The target is the DUF5655 domain-containing protein from Clostridium beijerinckii.

Target sequence: MIVYTEEDHFKNSSEEIIDLYNRIKEYITSLNDNITIKAKKLEIGFVYNNKIMIDIHLQKRALKIWLSTKWGTIDDSKHLAKDMSKTGHWGNGDYVIQISDDEELEYIFSLIKQVYKIKSNNITY

Starting binder sequence: QEPKTPEEMLAVLRDMVDDGSADSAEKDALSDRIVKTGSKKVIRAMLQLAKDRYGEDRYERVKAEVAALLQ

Backbone model:
């Protein structure tokens, strides 16, 4: 069994993309102390209540971010995510976002918060 | 090397999900093989895997696909 680390993923990416990833990681982990990070072979996973919430693939000049929820359950008013619901049944999630800079980062945080609410079964007002 | 029993197939699928080493097409193909074995026990365990890792929405989607493949 091979154990992967976040550092294994950093080898495949630029410092700018690593910094962007770290800002996203800081936001995700701030949502709940029980969110755990699981570095996998191809992605870094963020898990809450044993459920995959977010998967991030660090590419050389981009981040690819999957939101692990059913298409239509998130309010994506800017239409930033692509619909992956038709790509088989064992994919990472129905929403995929690809970015190369921090231009949409605050908006992406708003989407991440919505996924967190879904995974926590925390029905708030 | 190749899993021969439904139980071995499920173990490989679980590893693919947890290790992140396989794309969706590879996992879908193995899932279809598991369904075609007809093992109700292993199929239920596969559905539970989907629910445990991804949640109720994914469970229902995989359950519907299982039903479609068995028709």

Every structure and every effect on binding described here is computed by a prediction model; none has been measured in a laboratory.

What happens when the binder's helix 2 takes D28Y/S31Q? In the parent, D28 packs on the target's G88 and its side chain hydrogen-bonds to the backbone of H89 and W90, while S31 packs on W90 and hydrogen-bonds to it. The double mutant is predicted to destabilize the complex severely. The model offers no dependable pose, so new contacts can't be read. Tyrosine lacks aspartate's charge and is much larger, which probably costs D28's polar contacts, but the pair doesn't show which mutation matters more. The parent is unchanged.

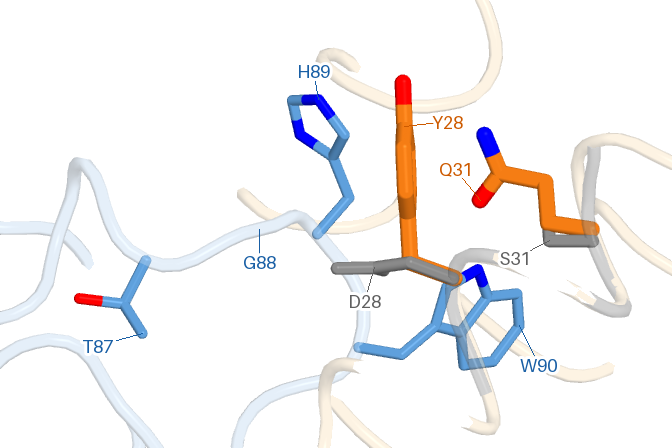
D28Y/S31Q laid onto the parent's pose, with the old side chains gray, the new ones orange and target residues T87, G88, H89 and W90 blue. Only one of the repeated predictions is pictured each time, with dashes for its possible hydrogen bonds; the description keeps to bonds found in a majority of the models.

How does L13H/M46F affect the surface facing W90? L13 in helix 1 and M46 in helix 3 both pack on that target tryptophan. With both replaced, the modelled interaction gets far weaker, and the binder has no trustworthy placement. Histidine is more polar than leucine, so it may suit this greasy contact poorly; the part played by M46F can't be separated. The parent stays as it was.

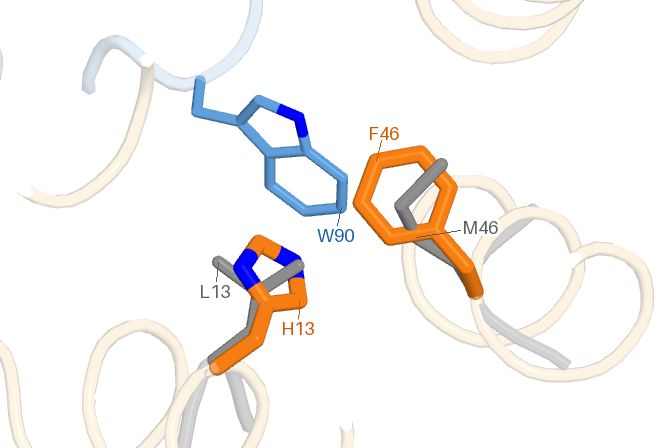
L13H/M46F laid onto the parent's pose, beside target residue W90.

And if a neighbor on helix 3 changes alone, as L49F? L49 also packs on the target's W90. This mutant is predicted to stabilize the complex, by a plain margin. F49 still packs on W90, and the likely gain is a flat aromatic ring set against another aromatic residue. L49F is carried forward into the parent.

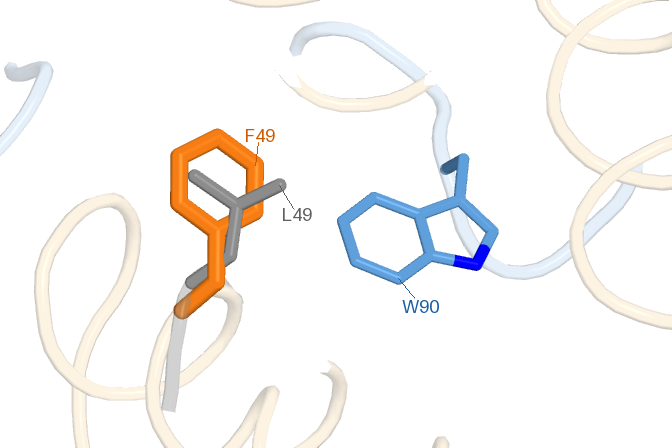
L49F beside target residue W90.

What does R53Q/R58N do to two of the binder's arginines? R53, in helix 3, pairs with the target's I52 backbone to backbone; R58, in helix 4, uses its side chain to hydrogen-bond to the backbone of H89 and G91. The mutant is expected to reduce affinity greatly, and its pose is too uncertain to interpret. Both mutations remove a positive charge, and asparagine is also shorter than arginine, so R58's reach may be lost. The two effects remain entangled, and the parent keeps both arginines.

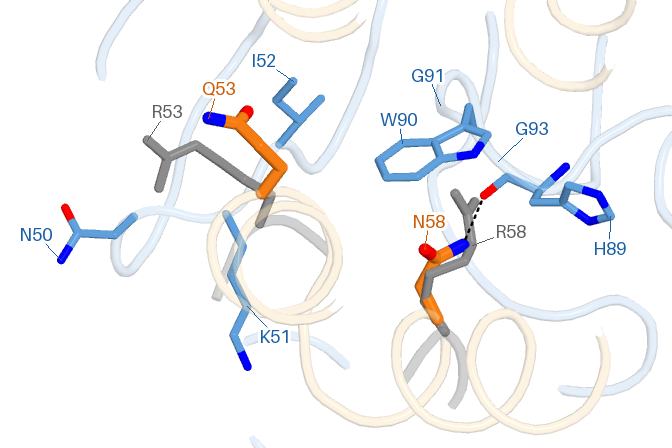
R53Q/R58N near target residues N50, K51, I52, H89, W90, G91 and G93.

Does the edge of the interface respond to K51L/G55N? The binder's K51, in helix 3, and G55, in the following loop, each make only marginal contact with the target's own K51. Even so, the pair is predicted to destabilize the complex strongly, with no reliable pose. Such slight contacts don't explain so large a loss. The parent is kept.

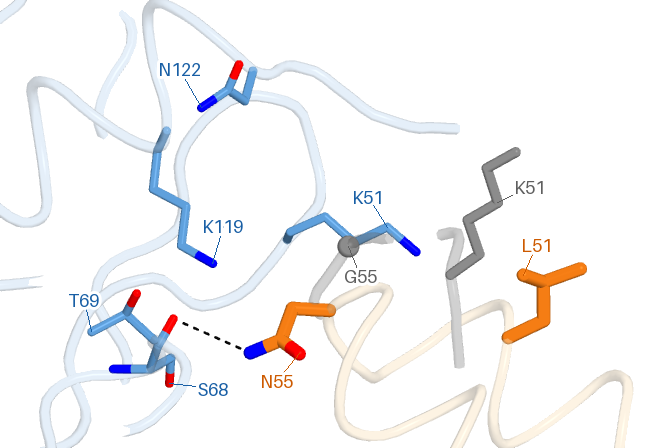
K51L/G55N near target residues K51, S68, T69, K119 and N122.

What follows from Y54W/R61Y? Y54 in helix 3 packs on the target's I52 and W90, and its backbone hydrogen-bonds to K119. R61 in helix 4 packs on H89 and forms a salt bridge with D94. The modelled interaction gets much weaker, and the new side chains can't be placed with confidence. Tyrosine can't replace arginine's positive charge opposite D94, a plausible cause, though Y54W may contribute too. Neither mutation is kept.

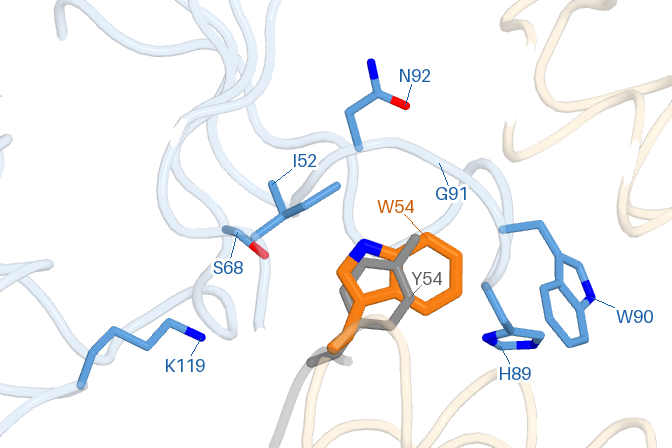
Y54W near target residues I52, S68, H89, W90, G91, N92 and K119.

What if S31W puts a large aromatic where a small serine sits? S31 in helix 2 both packs on the target's W90 and hydrogen-bonds to it. On its own, this mutation is expected to reduce affinity drastically, and the predicted pose falls apart. Tryptophan is far bulkier than serine, so crowding is a reasonable inference. S31 remains in the parent.

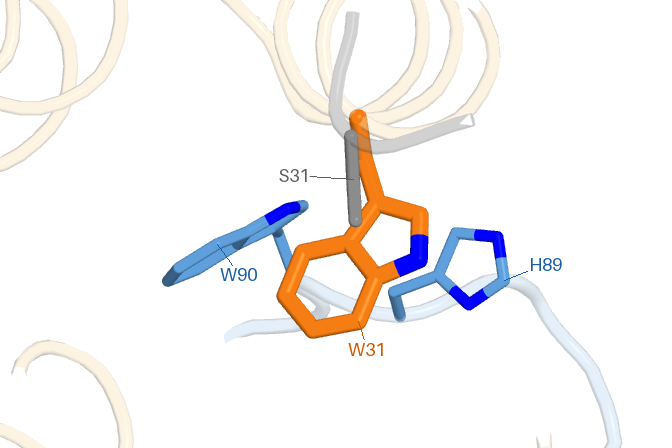
S31W near target residues H89 and W90.

Can histidines stand in for helix 4's arginines, as R58H/R61H? R58 hydrogen-bonds through its side chain to the backbone of H89 and G91, and R61 packs on H89 while bridging to D94. The mutant is predicted to destabilize the complex by a wide margin, without a usable pose. Histidine is shorter than arginine and mostly uncharged at neutral pH, which may weaken both anchors. The parent retains R58 and R61.

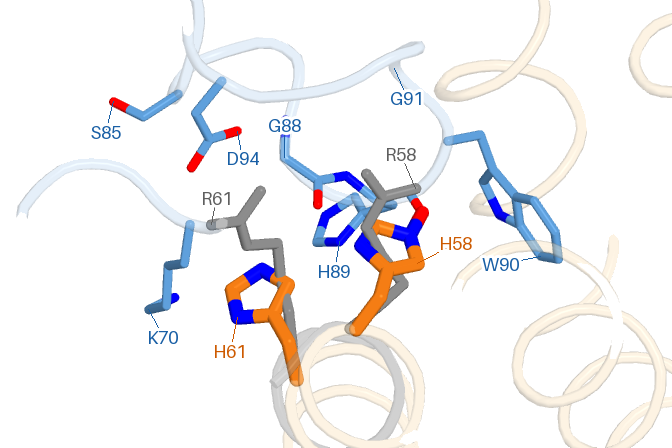
R58H/R61H near target residues K70, S85, G88, H89, W90, G91 and D94.

How does D19T/R61L fare? D19, at the end of helix 1, pairs backbone to backbone with the target's K41; R61 has the H89 and D94 contacts just described. Again the modelled interaction gets far weaker and no pose can be relied on. Leucine has no charge to offer D94, which probably hurts, but the share due to D19T is unknown. The parent doesn't change.

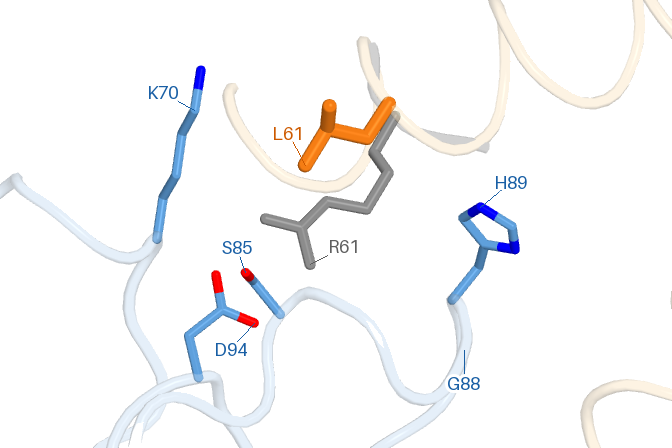
R61L laid onto the parent's pose, near target residues K70, S85, G88, H89 and D94.

What does S21G/R53N rearrange? S21, in the loop after helix 1, only grazes the target's K41 and L42, whereas R53 pairs backbone to backbone with I52. The mutant is expected to reduce affinity greatly. Here the pose is readable: G21's backbone gains a hydrogen bond to E43, as does A22's, and D19 shifts its backbone pairing to L42 and packs on K41. Meanwhile N53 has no steady contact, Y54 loses I52 and K119, and D18 loses its backbone bond to K38. The new loop contacts evidently don't make up for those losses in the model. Both mutations are dropped.

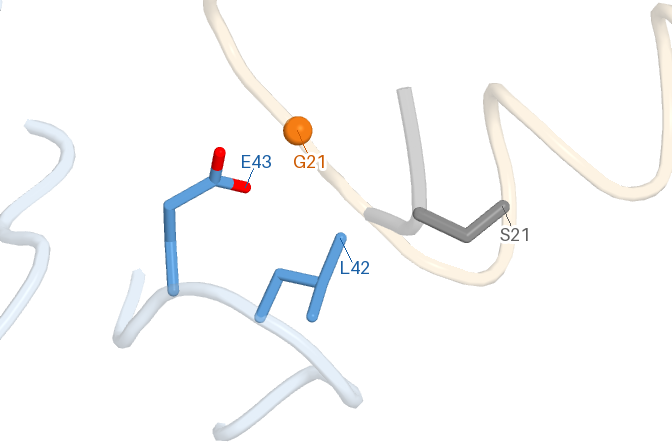
S21G near target residues L42 and E43, with the old binder laid onto the new pose.

What comes of L30V/E65Q? L30 in helix 2 has no steady contact with the target; E65 in helix 4 packs on H89. The double mutant is predicted to stabilize the complex plainly. Q65 keeps its packing and adds a hydrogen bond to H89, while S24 gains one to the backbone of T87. A neutral polar side chain seems to suit H89, though L30V might also contribute. Both mutations join the parent.

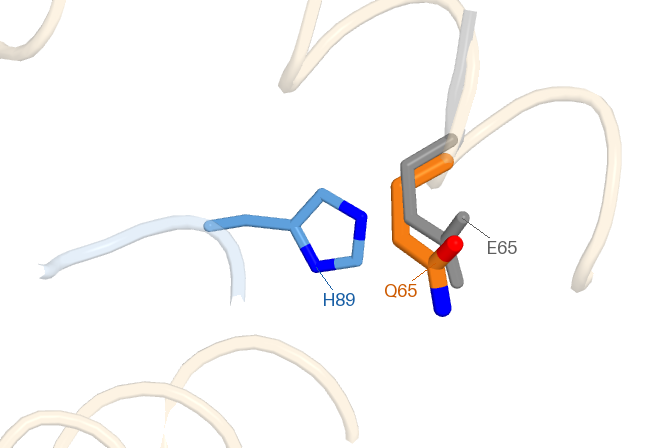
E65Q beside target residue H89.

Is a longer acid acceptable at position 28, in D28E/A50L? D28 packs on G88 and hydrogen-bonds to the backbone of H89 and W90; A50, in helix 3, packs on W90. The pair is predicted to destabilize the complex severely, with no settled pose. Both replacements are larger than what they replace, so lack of room is a fair guess, but not one that separates them. The parent holds on to D28 and A50.

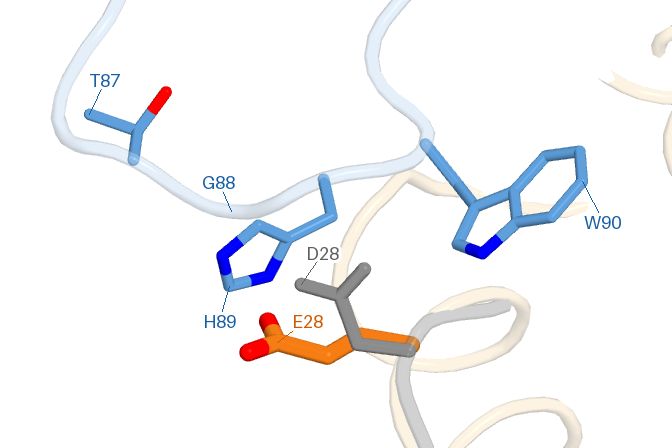
D28E laid onto the parent's pose, near target residues T87, G88, H89 and W90.

What changes with Y54F/D57W? Y54 packs on the target's I52 and W90, with a backbone hydrogen bond to K119, and D57, in helix 4, packs on K70. Affinity is expected to be enhanced, again plainly. F54 keeps all of Y54's contacts, and W57 now packs on S68, T69, K70 and Y125; R58 also packs on H89 and W90. Tryptophan's larger surface is a likely source of the gain, though the mutations aren't tested apart. Both are carried forward.

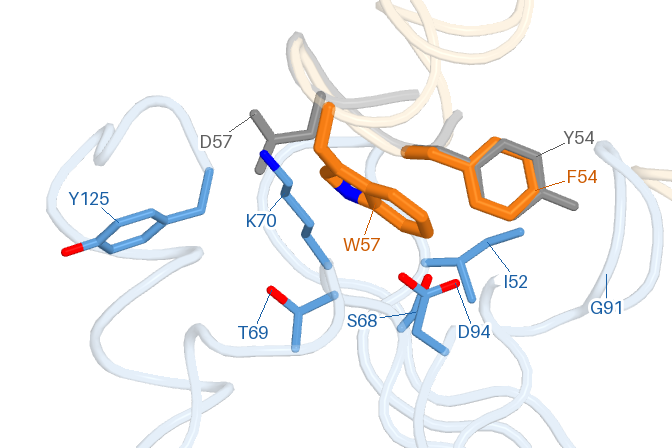
Y54F/D57W near target residues I52, S68, T69, K70, G91, D94 and Y125.

What does V30L/R58A cost or gain? V30 makes no steady target contact, while R58 now packs on H89 and W90 as well as hydrogen-bonding to the backbone of H89 and G91. The modelled interaction gets far weaker. L30 still touches nothing steadily, and A58 loses every contact R58 had; bonds from S24 to G91, R53 to N50 and Q65 to H89 vanish too. Alanine is too small and nonpolar to replace arginine, the likelier cause, if not an isolated one. The parent keeps V30 and R58.

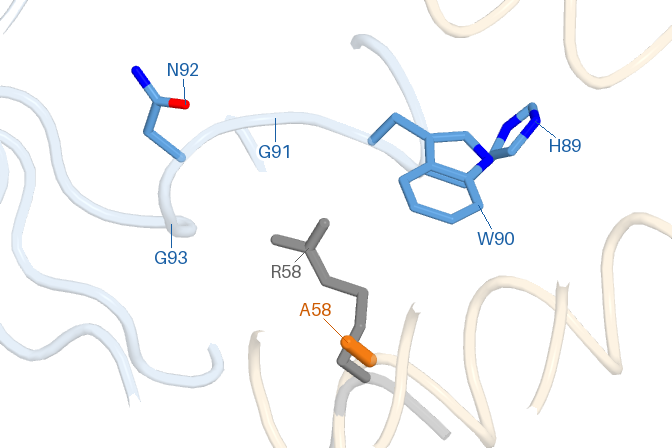
R58A near target residues H89, W90, G91, N92 and G93.

Does D52V/Q65N shift the balance? D52, in helix 3, only brushes the target's N50 and K51, and Q65 packs on H89 with a hydrogen bond to it. Predicted affinity is essentially unchanged. V52 brushes the same residues, and N65 keeps both contacts, consistent with asparagine and glutamine sharing the same polar group. With no clear gain, the parent stands.

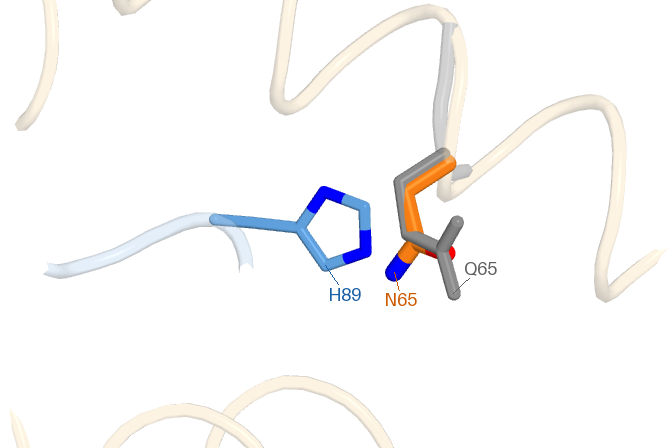
Q65N beside target residue H89.

What happens when E56Y adds an aromatic at the start of helix 4? E56 scarcely meets the target's T124 and Y125. This single mutation is predicted to destabilize the complex strongly, even though Y56 packs on T69, K70 and D94 and hydrogen-bonds to D94. Elsewhere, S24 loses its bond to G91, R53 its bond to N50, and W57 its packing on S68. The new tyrosine may disturb its neighbors, but the contacts alone don't settle why the loss is so large. E56 stays.

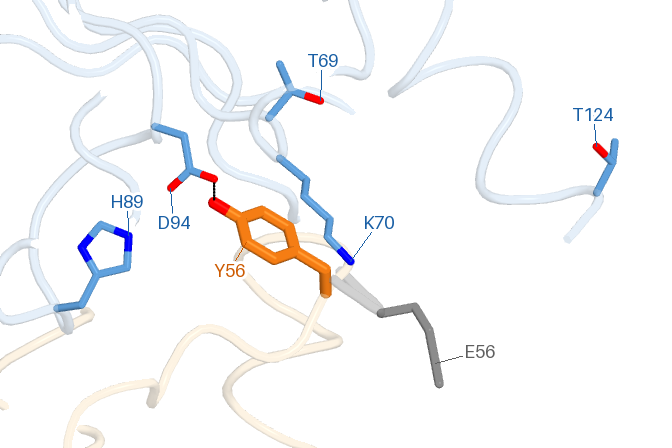
E56Y near target residues T69, K70, H89, D94 and T124.

And what if the acid at position 19 grows longer, as D19E? D19 pairs backbone to backbone with K41. The mutant is predicted to bind about as well as the parent. E19 keeps that pairing and adds a salt bridge with the target's K38, as opposite charges allow, but S24 loses its hydrogen bond to G91. Those changes may offset each other. D19 is retained.

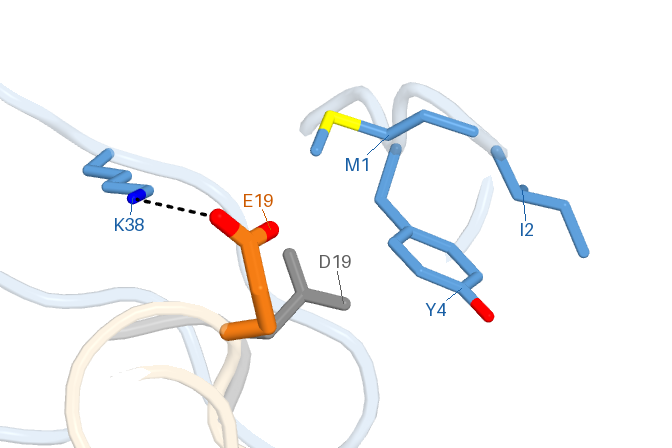
D19E near target residues M1, I2, Y4 and K38.

Which design is the overall best? It is the parent carrying L49F/L30V/E65Q/Y54F/D57W, predicted to bind far more strongly than the starting design.

Final binder sequence: QEPKTPEEMLAVLRDMVDDGSADSAEKDAVSDRIVKTGSKKVIRAMLQFAKDRFGEWRYERVKAQVAALLQ

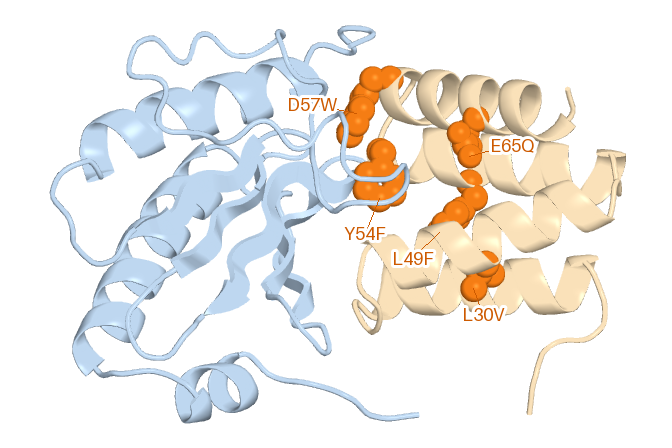
The whole final complex, with the target pale blue, the binder pale orange and the side chains that differ from the start shown as orange spheres.

So what does this target want from a binder? Above all, the predictions favor a snug, mostly nonpolar surface around the target's W90, built from L13, V17, M46, F49, A50, F54 and V62. Phenylalanine at 49 is the clearest single gain. Small S31 belongs beside it: tryptophan there is predicted to be very damaging on its own, and glutamine fares badly alongside D28Y. D28 looks best left as aspartate, since neither tyrosine nor glutamate works in the pairs tried.

Helix 4 favors long, positively charged side chains at 58 and 61, to reach the backbone of H89 and G91 and to meet D94. Every replacement tried at either position is predicted to be costly, though always with another mutation present. At 65, a neutral amide suits H89, and at 57 a broad tryptophan appears to gain surface around K70. That doesn't make aromatics welcome everywhere nearby, as E56Y shows. R53 also seems worth keeping, with its backbone pairing to I52, although its replacements were never tested alone. At 19, aspartate and glutamate are predicted to serve equally well. The broader caution is that added contacts don't guarantee stronger predicted binding: they help only if the established ones survive.